# Side-chain substitutions in a nanobody modelled against a hemerythrin domain-containing protein

The target was a hemerythrin domain-containing protein from unclassified Minwuia, possibly a single domain of it.

Target sequence: MTAQMTAEADSESSFRAEHDLIRAVCDRLEAIADALPVVPRRESFSELITLLQFGIPAHCRHEEAALKEALGRSKEGQAWLRQAAGLIIEEHHDNETIMLELAEALEEYGTRQDPARADALGYLIRHFFSQMRRHMAWEDQVIAELRLIRR

Starting nanobody (binder), numbered sequentially: QVQLVESGGGSVQAGGSLRLSCAASGNKYPLVAMGWFRQGPGKEREGVASILSLAGTTYYTDSVKGRFTISQDNAKNTIYLQMNSLKPEDTAMYFCAGTFELTGRYLQESGYAYWGRGTQVTVSS

The two are predicted to dock like this:
Amino acid sequence: MTAQMTAEADSESSFRAEHDLIRAVCDRLEAIADALPVVPRRESFSELITLLQFGIPAHCRHEEAALKEALGRSKEGQAWLRQAAGLIIEEHHDNETIMLELAEALEEYGTRQDPARADALGYLIRHFFSQMRRHMAWEDQVIAELRLIRR
Amino acid sequence: QVQLVESGGGSVQAGGSLRLSCAASGNKYPLVAMGWFRQGPGKEREGVASILSLAGTTYYTDSVKGRFTISQDNAKNTIYLQMNSLKPEDTAMYFCAGTFELTGRYLQESGYAYWGRGTQVTVSS
């Protein structure tokens, strides 16, 4: 079916499912950091690397396009919302840099399993998932405000 | 080159069951979304079911809800479609599709970059 599935897949429902996936990425990364220097199988890292390099960046581009569209419809009295959306886009840029660094570090550690690198990897992992969880929490609020205006 | 290979198609009487499999190969990175599409005689290809990796979120078109189940292997290179209570209307060529991107269009062709050749499912009365 039909109109309800299509409507959910087109916007808010689709972003919610993707945010749940990104939260699962954060949960998986936290488990890895907690287990260091013990390493999980490389196949687990491969899925995370794909999501960090390709999946999440595509989500961010899709989300930015939706934010820009919603702002084009908003009334000029919504200055705080325009500024908040700008900060979201800036955080996406910063997060993408961190995601690329993390993907590289995960690939290297999964290959070499060098215990001397465990602390640096753990720090990078914890920095990333803390940033991403905080980012999504306030981003959800901004998106909800834009959806209410739109409706 | 990503290759998607479907198997498990065949002929079955109405009310029967079939299980389709799709194995992905040739990819350096695991696909993040995979799904099943079908094309019946003289019809447009339509989405049937899809699954997001890691989170395991699934989507189904209404005509198959409660009858079809999509699932994935722990290795993440293979998805399955368990088709129960088959009807003649389910007769179609079934295609596997995949993508590396989170597109938001998980039951639409535009959401997928890679496609298999298909496997025929025929449901007779």
């Amino acid at each position: 079916m039909t109109a309800q599935m299509t409507a959910e897949a087109d916007s808010e429902s689709s972003f919610r499912a993707e945010h749940d996936l990104i939260r699962a990425v954060c949960d998986r990364l936290e488990a890895i950091a907690d287990a260091l220097p013990v390493v999980p199988r490389r196949e687990s890292f491969s899925e995370l690397i794909t999501l960090l390099q390709f999946g999440i960046p595509a989500h961010c581009r899709h989300e930015e396009a939706a934010l820009k569209e919603a702002l084009g419809r908003s009334k000029e009295g919504q200055a705080w919302l325009r500024q908040a959306a700008g900060l979201i886009i800036e955080e996406h840029h910063d997060n993408e840099t961190i995601m690329l660094e993390l993907a590289e570090a995960l690939e290297e550690y999964g290959t070499r399993q060098d215990p001397a690198r465990a602390d640096a990897l753990g720090y990078l992992i914890r920095h990333f998932f803390s940033q991403m969880r905080r980012h999504m929490a306030w981003e959800d609020q901004v998106i909800a405000e834009l959806r209410l205006i739109r409706r | 080159q990503v290759q998607l290979v479907e198997s498990g198609g065949g002929s079955v009487q109405a009310g029967g069951s079939l299980r389709l499999s799709c194995a992905a190969s040739g990819n350096k990175y695991p696909l993040v979304a995979m799904g099943w599409f079908r094309q019946g005689p003289g019809k447009e290809r339509e989405g049937v079911a899809s699954i997001l990796s890691l989170a395991g979120t699934t989507y189904y078109t209404d005509s198959v809800k409660g009858r079809f189940t999509i699932s994935q292997d722990n290795a993440k290179n293979t998805i399955y479609l368990q088709m129960n209570s088959l009807k003649p209307e389910d007769t179609a060529m079934y295609f596997c599709a995949g993508t590396f991107e989170l597109t938001g269009r998980y039951l639409q062709e535009s959401g997928y970059a890679y496609w298999g050749r298909g496997t025929q499912v025929t449901v007779s009365s």

All structures and binding outcomes described here were predicted by computation, and none was measured.

## 1. p.Leu102Tyr

The first design placed tyrosine at binder Leu102, a CDR3 residue that lay against target Glu18, Leu21, Gly55 and His59. The variant was predicted to bind far less strongly than the baseline, at this stage the starting nanobody. No reliable binding pose emerged. The phenol ring may have been too bulky for this space between target helices.

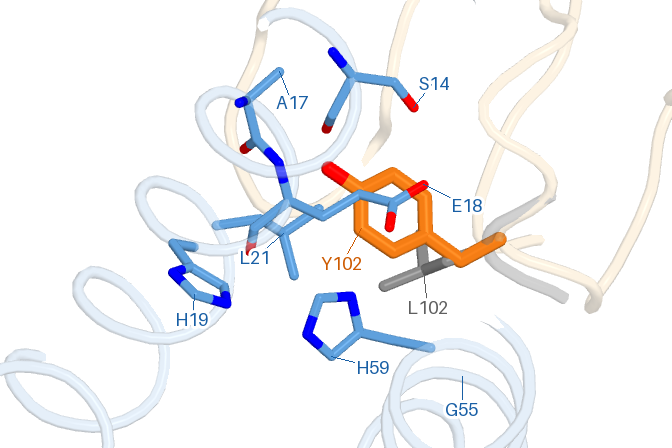
p.Leu102Tyr overlaid on the baseline pose, with the old side chain gray, the new one orange and target residues, including Glu18, Leu21, Gly55 and His59, blue. Here and below, any dashes link polar atoms that lie close in one sampled model; the text follows the consensus of the predictions, so the two can differ.

## 2. p.Leu102Phe

Phenylalanine replaced the same leucine, between target Leu21 and Gly55. Taken on its own, the substitution appeared to disfavor predicted binding strongly. The pose was again uncertain, suggesting that the difficulty lay with the rigid ring and not simply with tyrosine's hydroxyl.

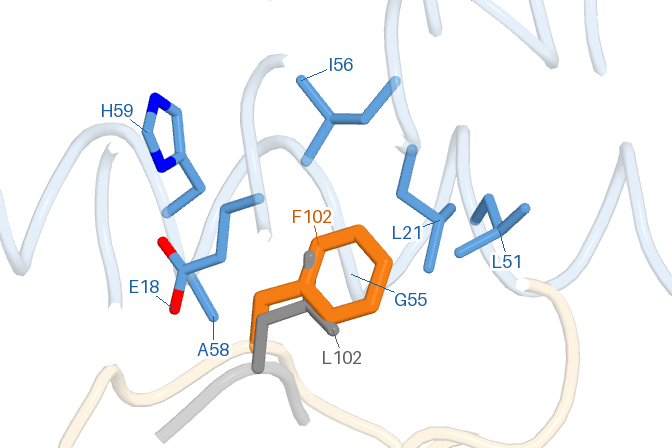
p.Leu102Phe with target Glu18, Leu21, Leu51, Gly55 and His59.

## 3. p.Leu54Phe

In CDR2, binder Leu54 touched target Glu47 and Leu51, and its backbone hydrogen-bonded to Glu47. p.Leu54Phe greatly improved predicted binding and entered the baseline.

The ring reached target Ala24, Val25, Arg28 and Leu48 as well as both earlier partners, probably filling a largely hydrophobic pocket that leucine had only partly occupied. The backbone hydrogen bond disappeared, binder Lys76 gained a salt bridge to target Glu47, and binder Ala55 left target Leu21.

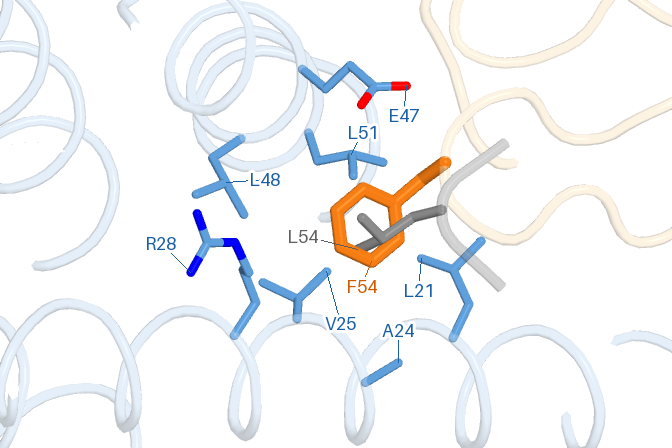
p.Leu54Phe with target Ala24, Val25, Arg28, Glu47, Leu48 and Leu51.

## 4. p.Ala55Arg/p.Leu102Val

Binder Ala55 in CDR2 now had no stable contact, while Leu102 touched target Glu18, Leu21, Leu51, Gly55 and Ile56, with a backbone hydrogen bond to Gly55. The prediction flagged the pair as a large affinity loss. No dependable pose was found. Valine may have been too short or arginine too large, but their effects could not be separated.

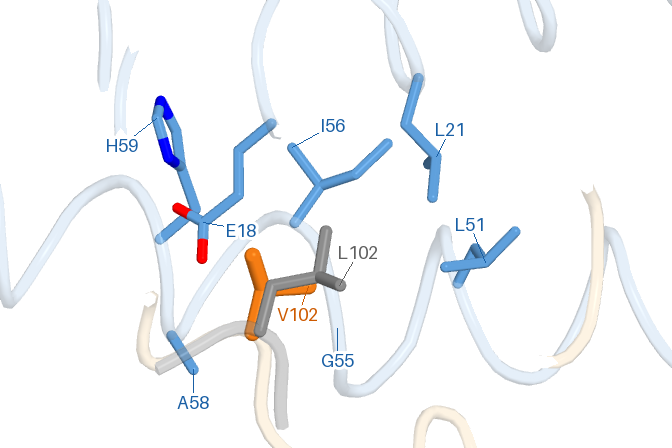
p.Leu102Val overlaid on the baseline pose, with target Glu18, Leu21, Leu51, Gly55 and Ile56.

## 5. p.Glu101Lys

This substitution reversed the charge of binder Glu101, a CDR3 residue resting on target Ala58. When it was introduced, predicted binding was essentially unchanged, and the baseline stood. Lysine also rested on Ala58, so the contact probably depended on the methylene stretch common to both residues more than on charge.

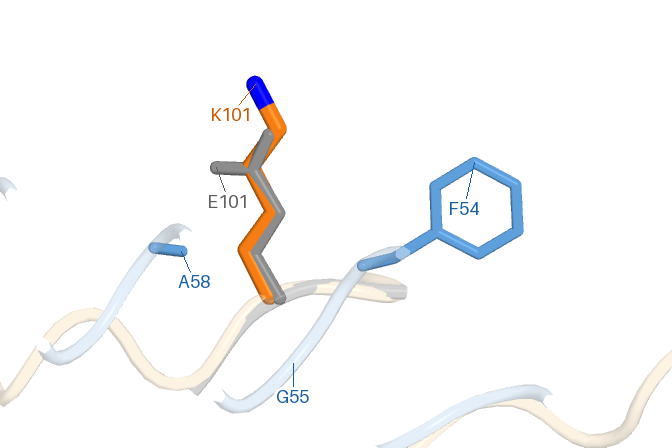
p.Glu101Lys with target Phe54, Gly55 and Ala58.

## 6. p.Leu102Arg

Arginine replaced binder Leu102 in its site beside target Glu18, Leu21 and Leu51. The variant was expected to bind much less strongly than the baseline. It could not be placed with confidence. Although Glu18 offered an opposite charge, the partly hydrophobic site probably could not accommodate a long, charged side chain.

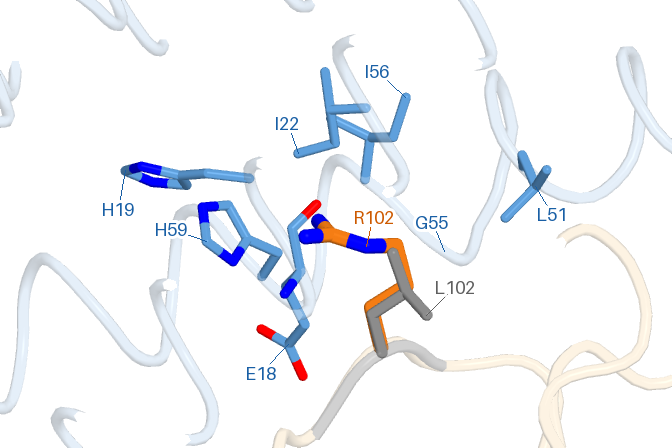
p.Leu102Arg overlaid on the baseline pose, with target Glu18, Ile22, Leu51, Gly55 and His59.

## 7. p.Ala55Asn

Asparagine was introduced at binder Ala55, which lacked a steady target partner. On its own, the substitution appeared to favor predicted binding, and it joined p.Leu54Phe in the baseline.

Asn55 reached target Leu21, as did binder Phe54. Hydrogen bonds also formed from binder Ser53 to target Glu47 and from the binder Thr103 backbone to target His62. The modestly longer side chain may have helped seat CDR2 against the helix.

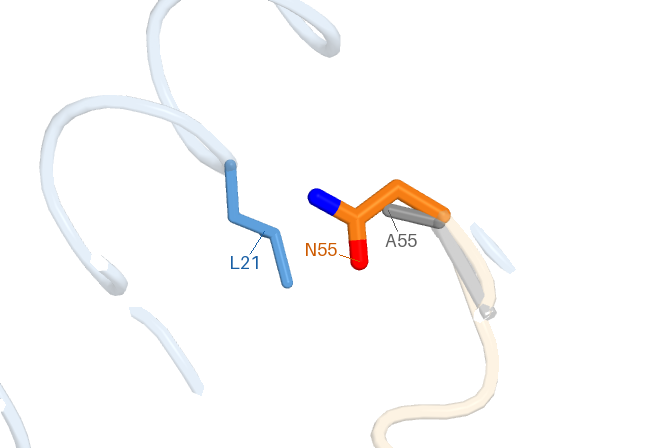
p.Ala55Asn with target Leu21.

## 8. p.Tyr29Trp/p.Leu102Asp

In CDR1, binder Tyr29 lay on target Ser46 and Ile49 and hydrogen-bonded to Glu107, while binder Leu102 occupied its site by target Leu21 and Gly55. The two substitutions severely weakened predicted binding.

The nanobody adopted a different pose. Trp29 met target Val25, Arg28, Ile32, Glu47, Leu48 and Leu51, largely the pocket previously filled by binder Phe54, and Asp102 touched only target Phe54. Aspartate plausibly suited the leucine site poorly, though neither substitution was tested alone.

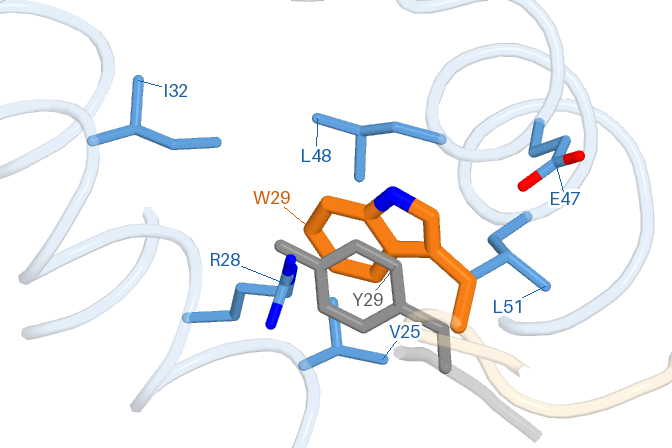
p.Tyr29Trp, with the earlier binder overlaid on the new pose, among target Val25, Arg28, Ile32, Glu47, Leu48 and Leu51.

## 9. p.Pro30Gln/p.Glu101Val

Binder Pro30 in CDR1 contacted target Ser46 and Glu47, with a backbone hydrogen bond to Thr50, and binder Glu101 contacted target Ala58. This pair was flagged as a predicted affinity loss and was not retained.

Gln30 lost Ser46 but kept the other contacts. Val101 touched target Phe54 and Ala58, while binder Phe100 lost its contact with target Phe54. Either a more flexible CDR1 or the short, branched valine could have been responsible.

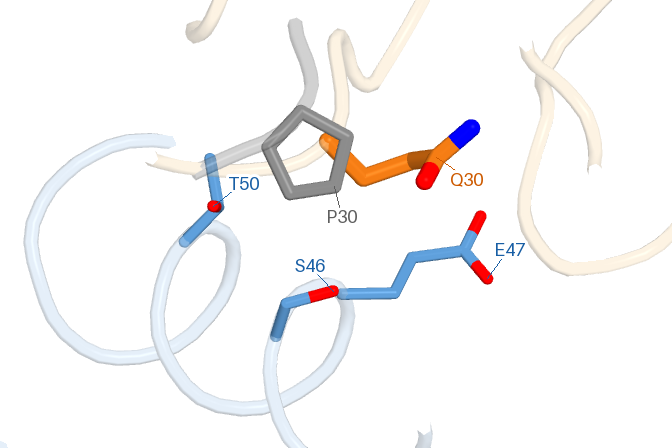
p.Pro30Gln with target Ser46, Glu47 and Thr50.

## 10. p.Leu102Met

Methionine replaced binder Leu102, then touching target Glu18, Leu21, Leu51, Gly55 and His59. With this substitution in the baseline, modelled binding was weakened, though less than with earlier replacements here.

Met102 stayed in the site and reached target Ile22 and Ile56, but lost His59 and the backbone hydrogen bond to Gly55. Binder Val32, Ser53 and Asn55 each lost a contact too. A flexible hydrophobic chain apparently fitted, but seated the loops less well than leucine.

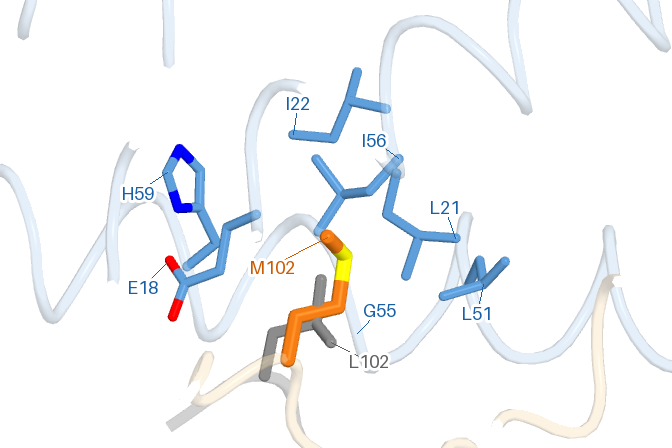
p.Leu102Met with target Glu18, Leu21, Ile22, Gly55, Ile56 and His59.

## 11. p.Glu101Ala

Binder Glu101, lying on target Ala58, was shortened to alanine. The variant was predicted to bind less strongly than the baseline. Ala101 only grazed target Gly55 and Ala58, and binder Lys76 lost its salt bridge to target Glu47. Since lysine had been tolerated, reach seemed to matter more than charge at position 101.

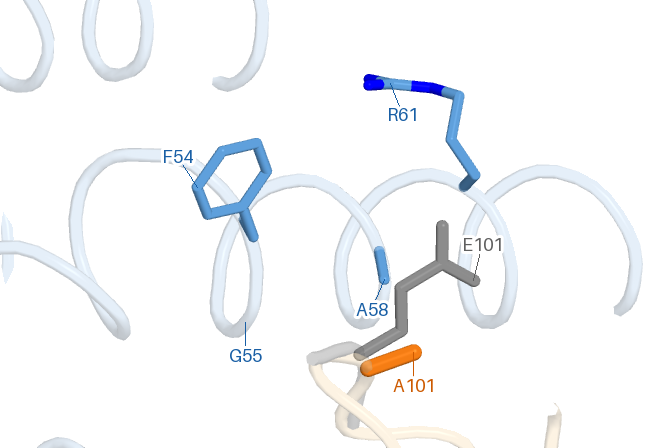
p.Glu101Ala with target Phe54, Gly55, Ala58 and Arg61.

## 12. p.Ala33Val/p.Ser53Lys

Binder Ala33 in CDR1 made no lasting target contact, and Ser53 in CDR2 hydrogen-bonded to target Glu47. Taken together, the substitutions appeared to favor predicted binding, and both were carried forward.

The contacts did not explain the gain. Neither new residue engaged the target steadily, the Ser53 hydrogen bond and Lys76 salt bridge were gone, and binder Leu102 left target Leu51. Valine may have supported the loops, or lysine may have complemented the acidic Glu47 from a distance, but neither could be credited individually.

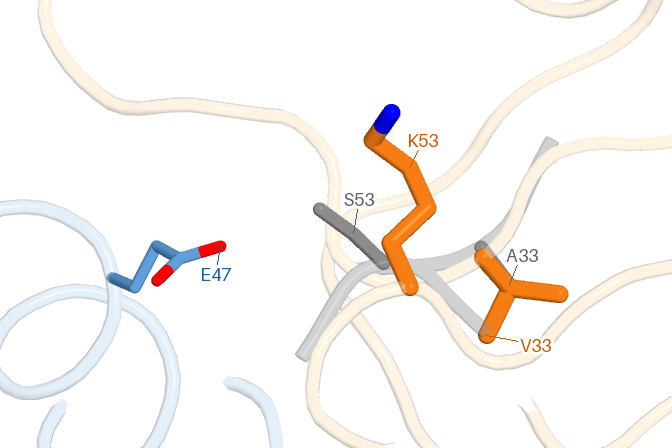
p.Ala33Val/p.Ser53Lys with target Glu47.

## 13. p.Phe54Gln

Binder Phe54 contacted target Leu21, Ala24, Val25, Arg28, Glu47, Leu48 and Leu51. Its replacement by glutamine greatly weakened computed binding. Gln54 retained only Leu21 and Leu51, suggesting that a slender polar chain left much of the pocket empty.

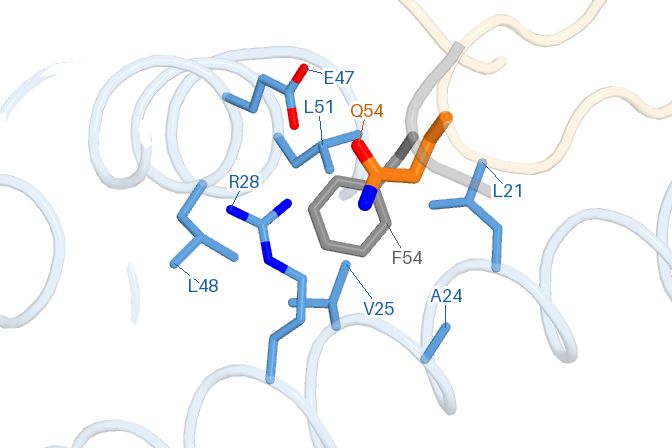
p.Phe54Gln with target Leu21, Ala24, Val25, Arg28, Leu48 and Leu51.

## 14. p.Phe54His

Histidine put a smaller, polar ring in place of binder Phe54, in the pocket lined by target Val25, Leu48 and Leu51. The prediction indicated a large loss of affinity. His54 hydrogen-bonded to target Glu47 through both side chain and backbone but missed Arg28 and Leu48. The polar bonds apparently could not replace phenylalanine's hydrophobic bulk.

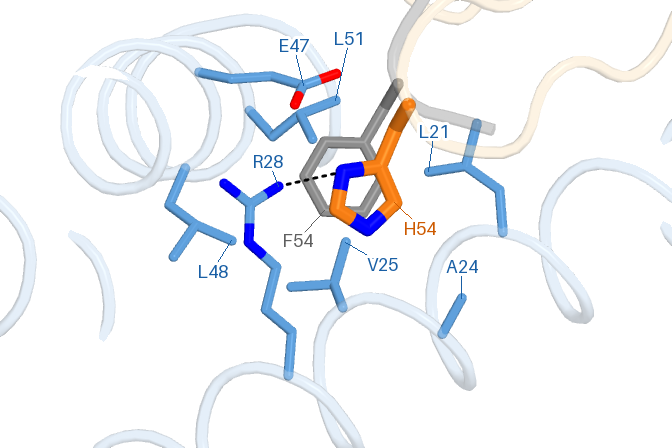
p.Phe54His with target Ala24, Val25, Arg28, Glu47, Leu48 and Leu51.

## 15. p.Phe54Thr/p.Glu101Leu

This design altered both the pocket-filling binder Phe54 and binder Glu101, the partner of target Ala58. When the pair was introduced, predicted binding was sharply weakened.

Thr54 hydrogen-bonded to target Glu47 and touched Leu21 and Leu51, but lost the rest of the pocket. Leu101 touched target Phe54 and Ala58. The salt bridge from binder Lys28 to target Glu107 and the backbone bond from binder Leu102 to target Gly55 disappeared. The previous two designs implicated the missing ring, although leucine's share remained unknown.

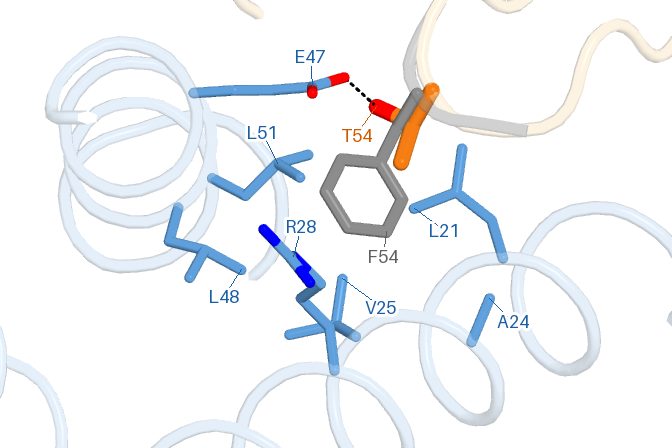
p.Phe54Thr with target Leu21, Val25, Arg28, Glu47, Leu48 and Leu51.

## 16. p.Phe100Glu

Binder Phe100 in CDR3 lay on target Thr50 and Phe54 and shared a backbone hydrogen bond with Gly55. The glutamate variant was predicted to bind about as strongly as the baseline, which was kept.

Glu100 preserved all these contacts, suggesting that the backbone and inner side chain mattered more than the ring. Binder Tyr29 exchanged target Ser46 for Thr50 and Phe54, possibly compensating, while the Lys28 salt bridge was lost.

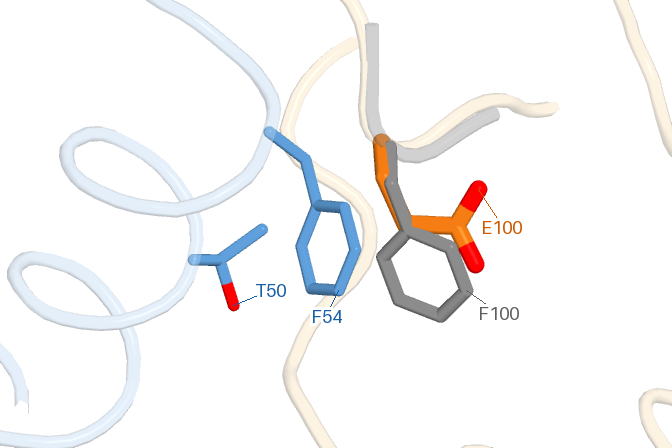
p.Phe100Glu with target Thr50 and Phe54.

## What the predictions favored

The best design was design 12, carrying p.Ala33Val/p.Ser53Lys/p.Leu54Phe/p.Ala55Asn. Its interface was modelled with confidence, and it was predicted to bind far more strongly than the starting nanobody.

Final sequence: QVQLVESGGGSVQAGGSLRLSCAASGNKYPLVVMGWFRQGPGKEREGVASILKFNGTTYYTDSVKGRFTISQDNAKNTIYLQMNSLKPEDTAMYFCAGTFELTGRYLQESGYAYWGRGTQVTVSS

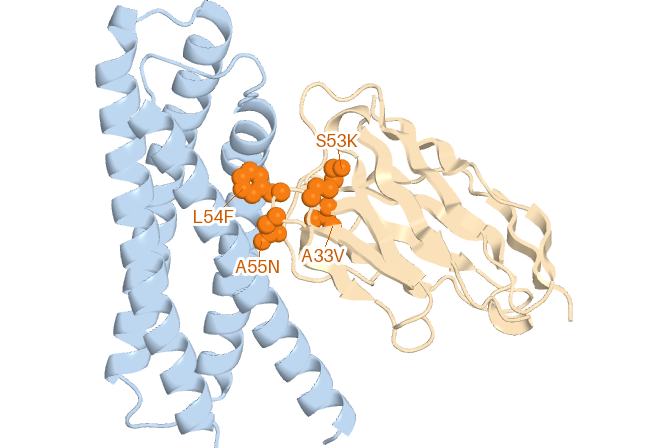
The final complex, with the target pale blue, the binder pale orange and side chains that differ from the start as orange spheres.

The predictions favored two hydrophobic anchors of different shape. Binder position 54 called for a large nonpolar ring, phenylalanine, in the pocket around target Ala24, Val25, Arg28, Leu48 and Leu51. Position 102 called for leucine, against target Glu18, Leu21 and Gly55.

Around these anchors, asparagine was preferred to alanine at binder position 55, beside target Leu21, and Val33 with Lys53 helped as a pair. Position 101 suited a long side chain of either charge over target Ala58, and position 100 accepted glutamate as well as phenylalanine. Binder Tyr29 and Pro30 held the target helix around Ser46, and binder Gly104 and Tyr106 hydrogen-bonded to target Glu18, but none was varied alone.

The models argued against aromatic, charged or longer side chains at binder position 102, smaller or polar ones at 54, even when they added hydrogen bonds, and truncation to alanine at 101.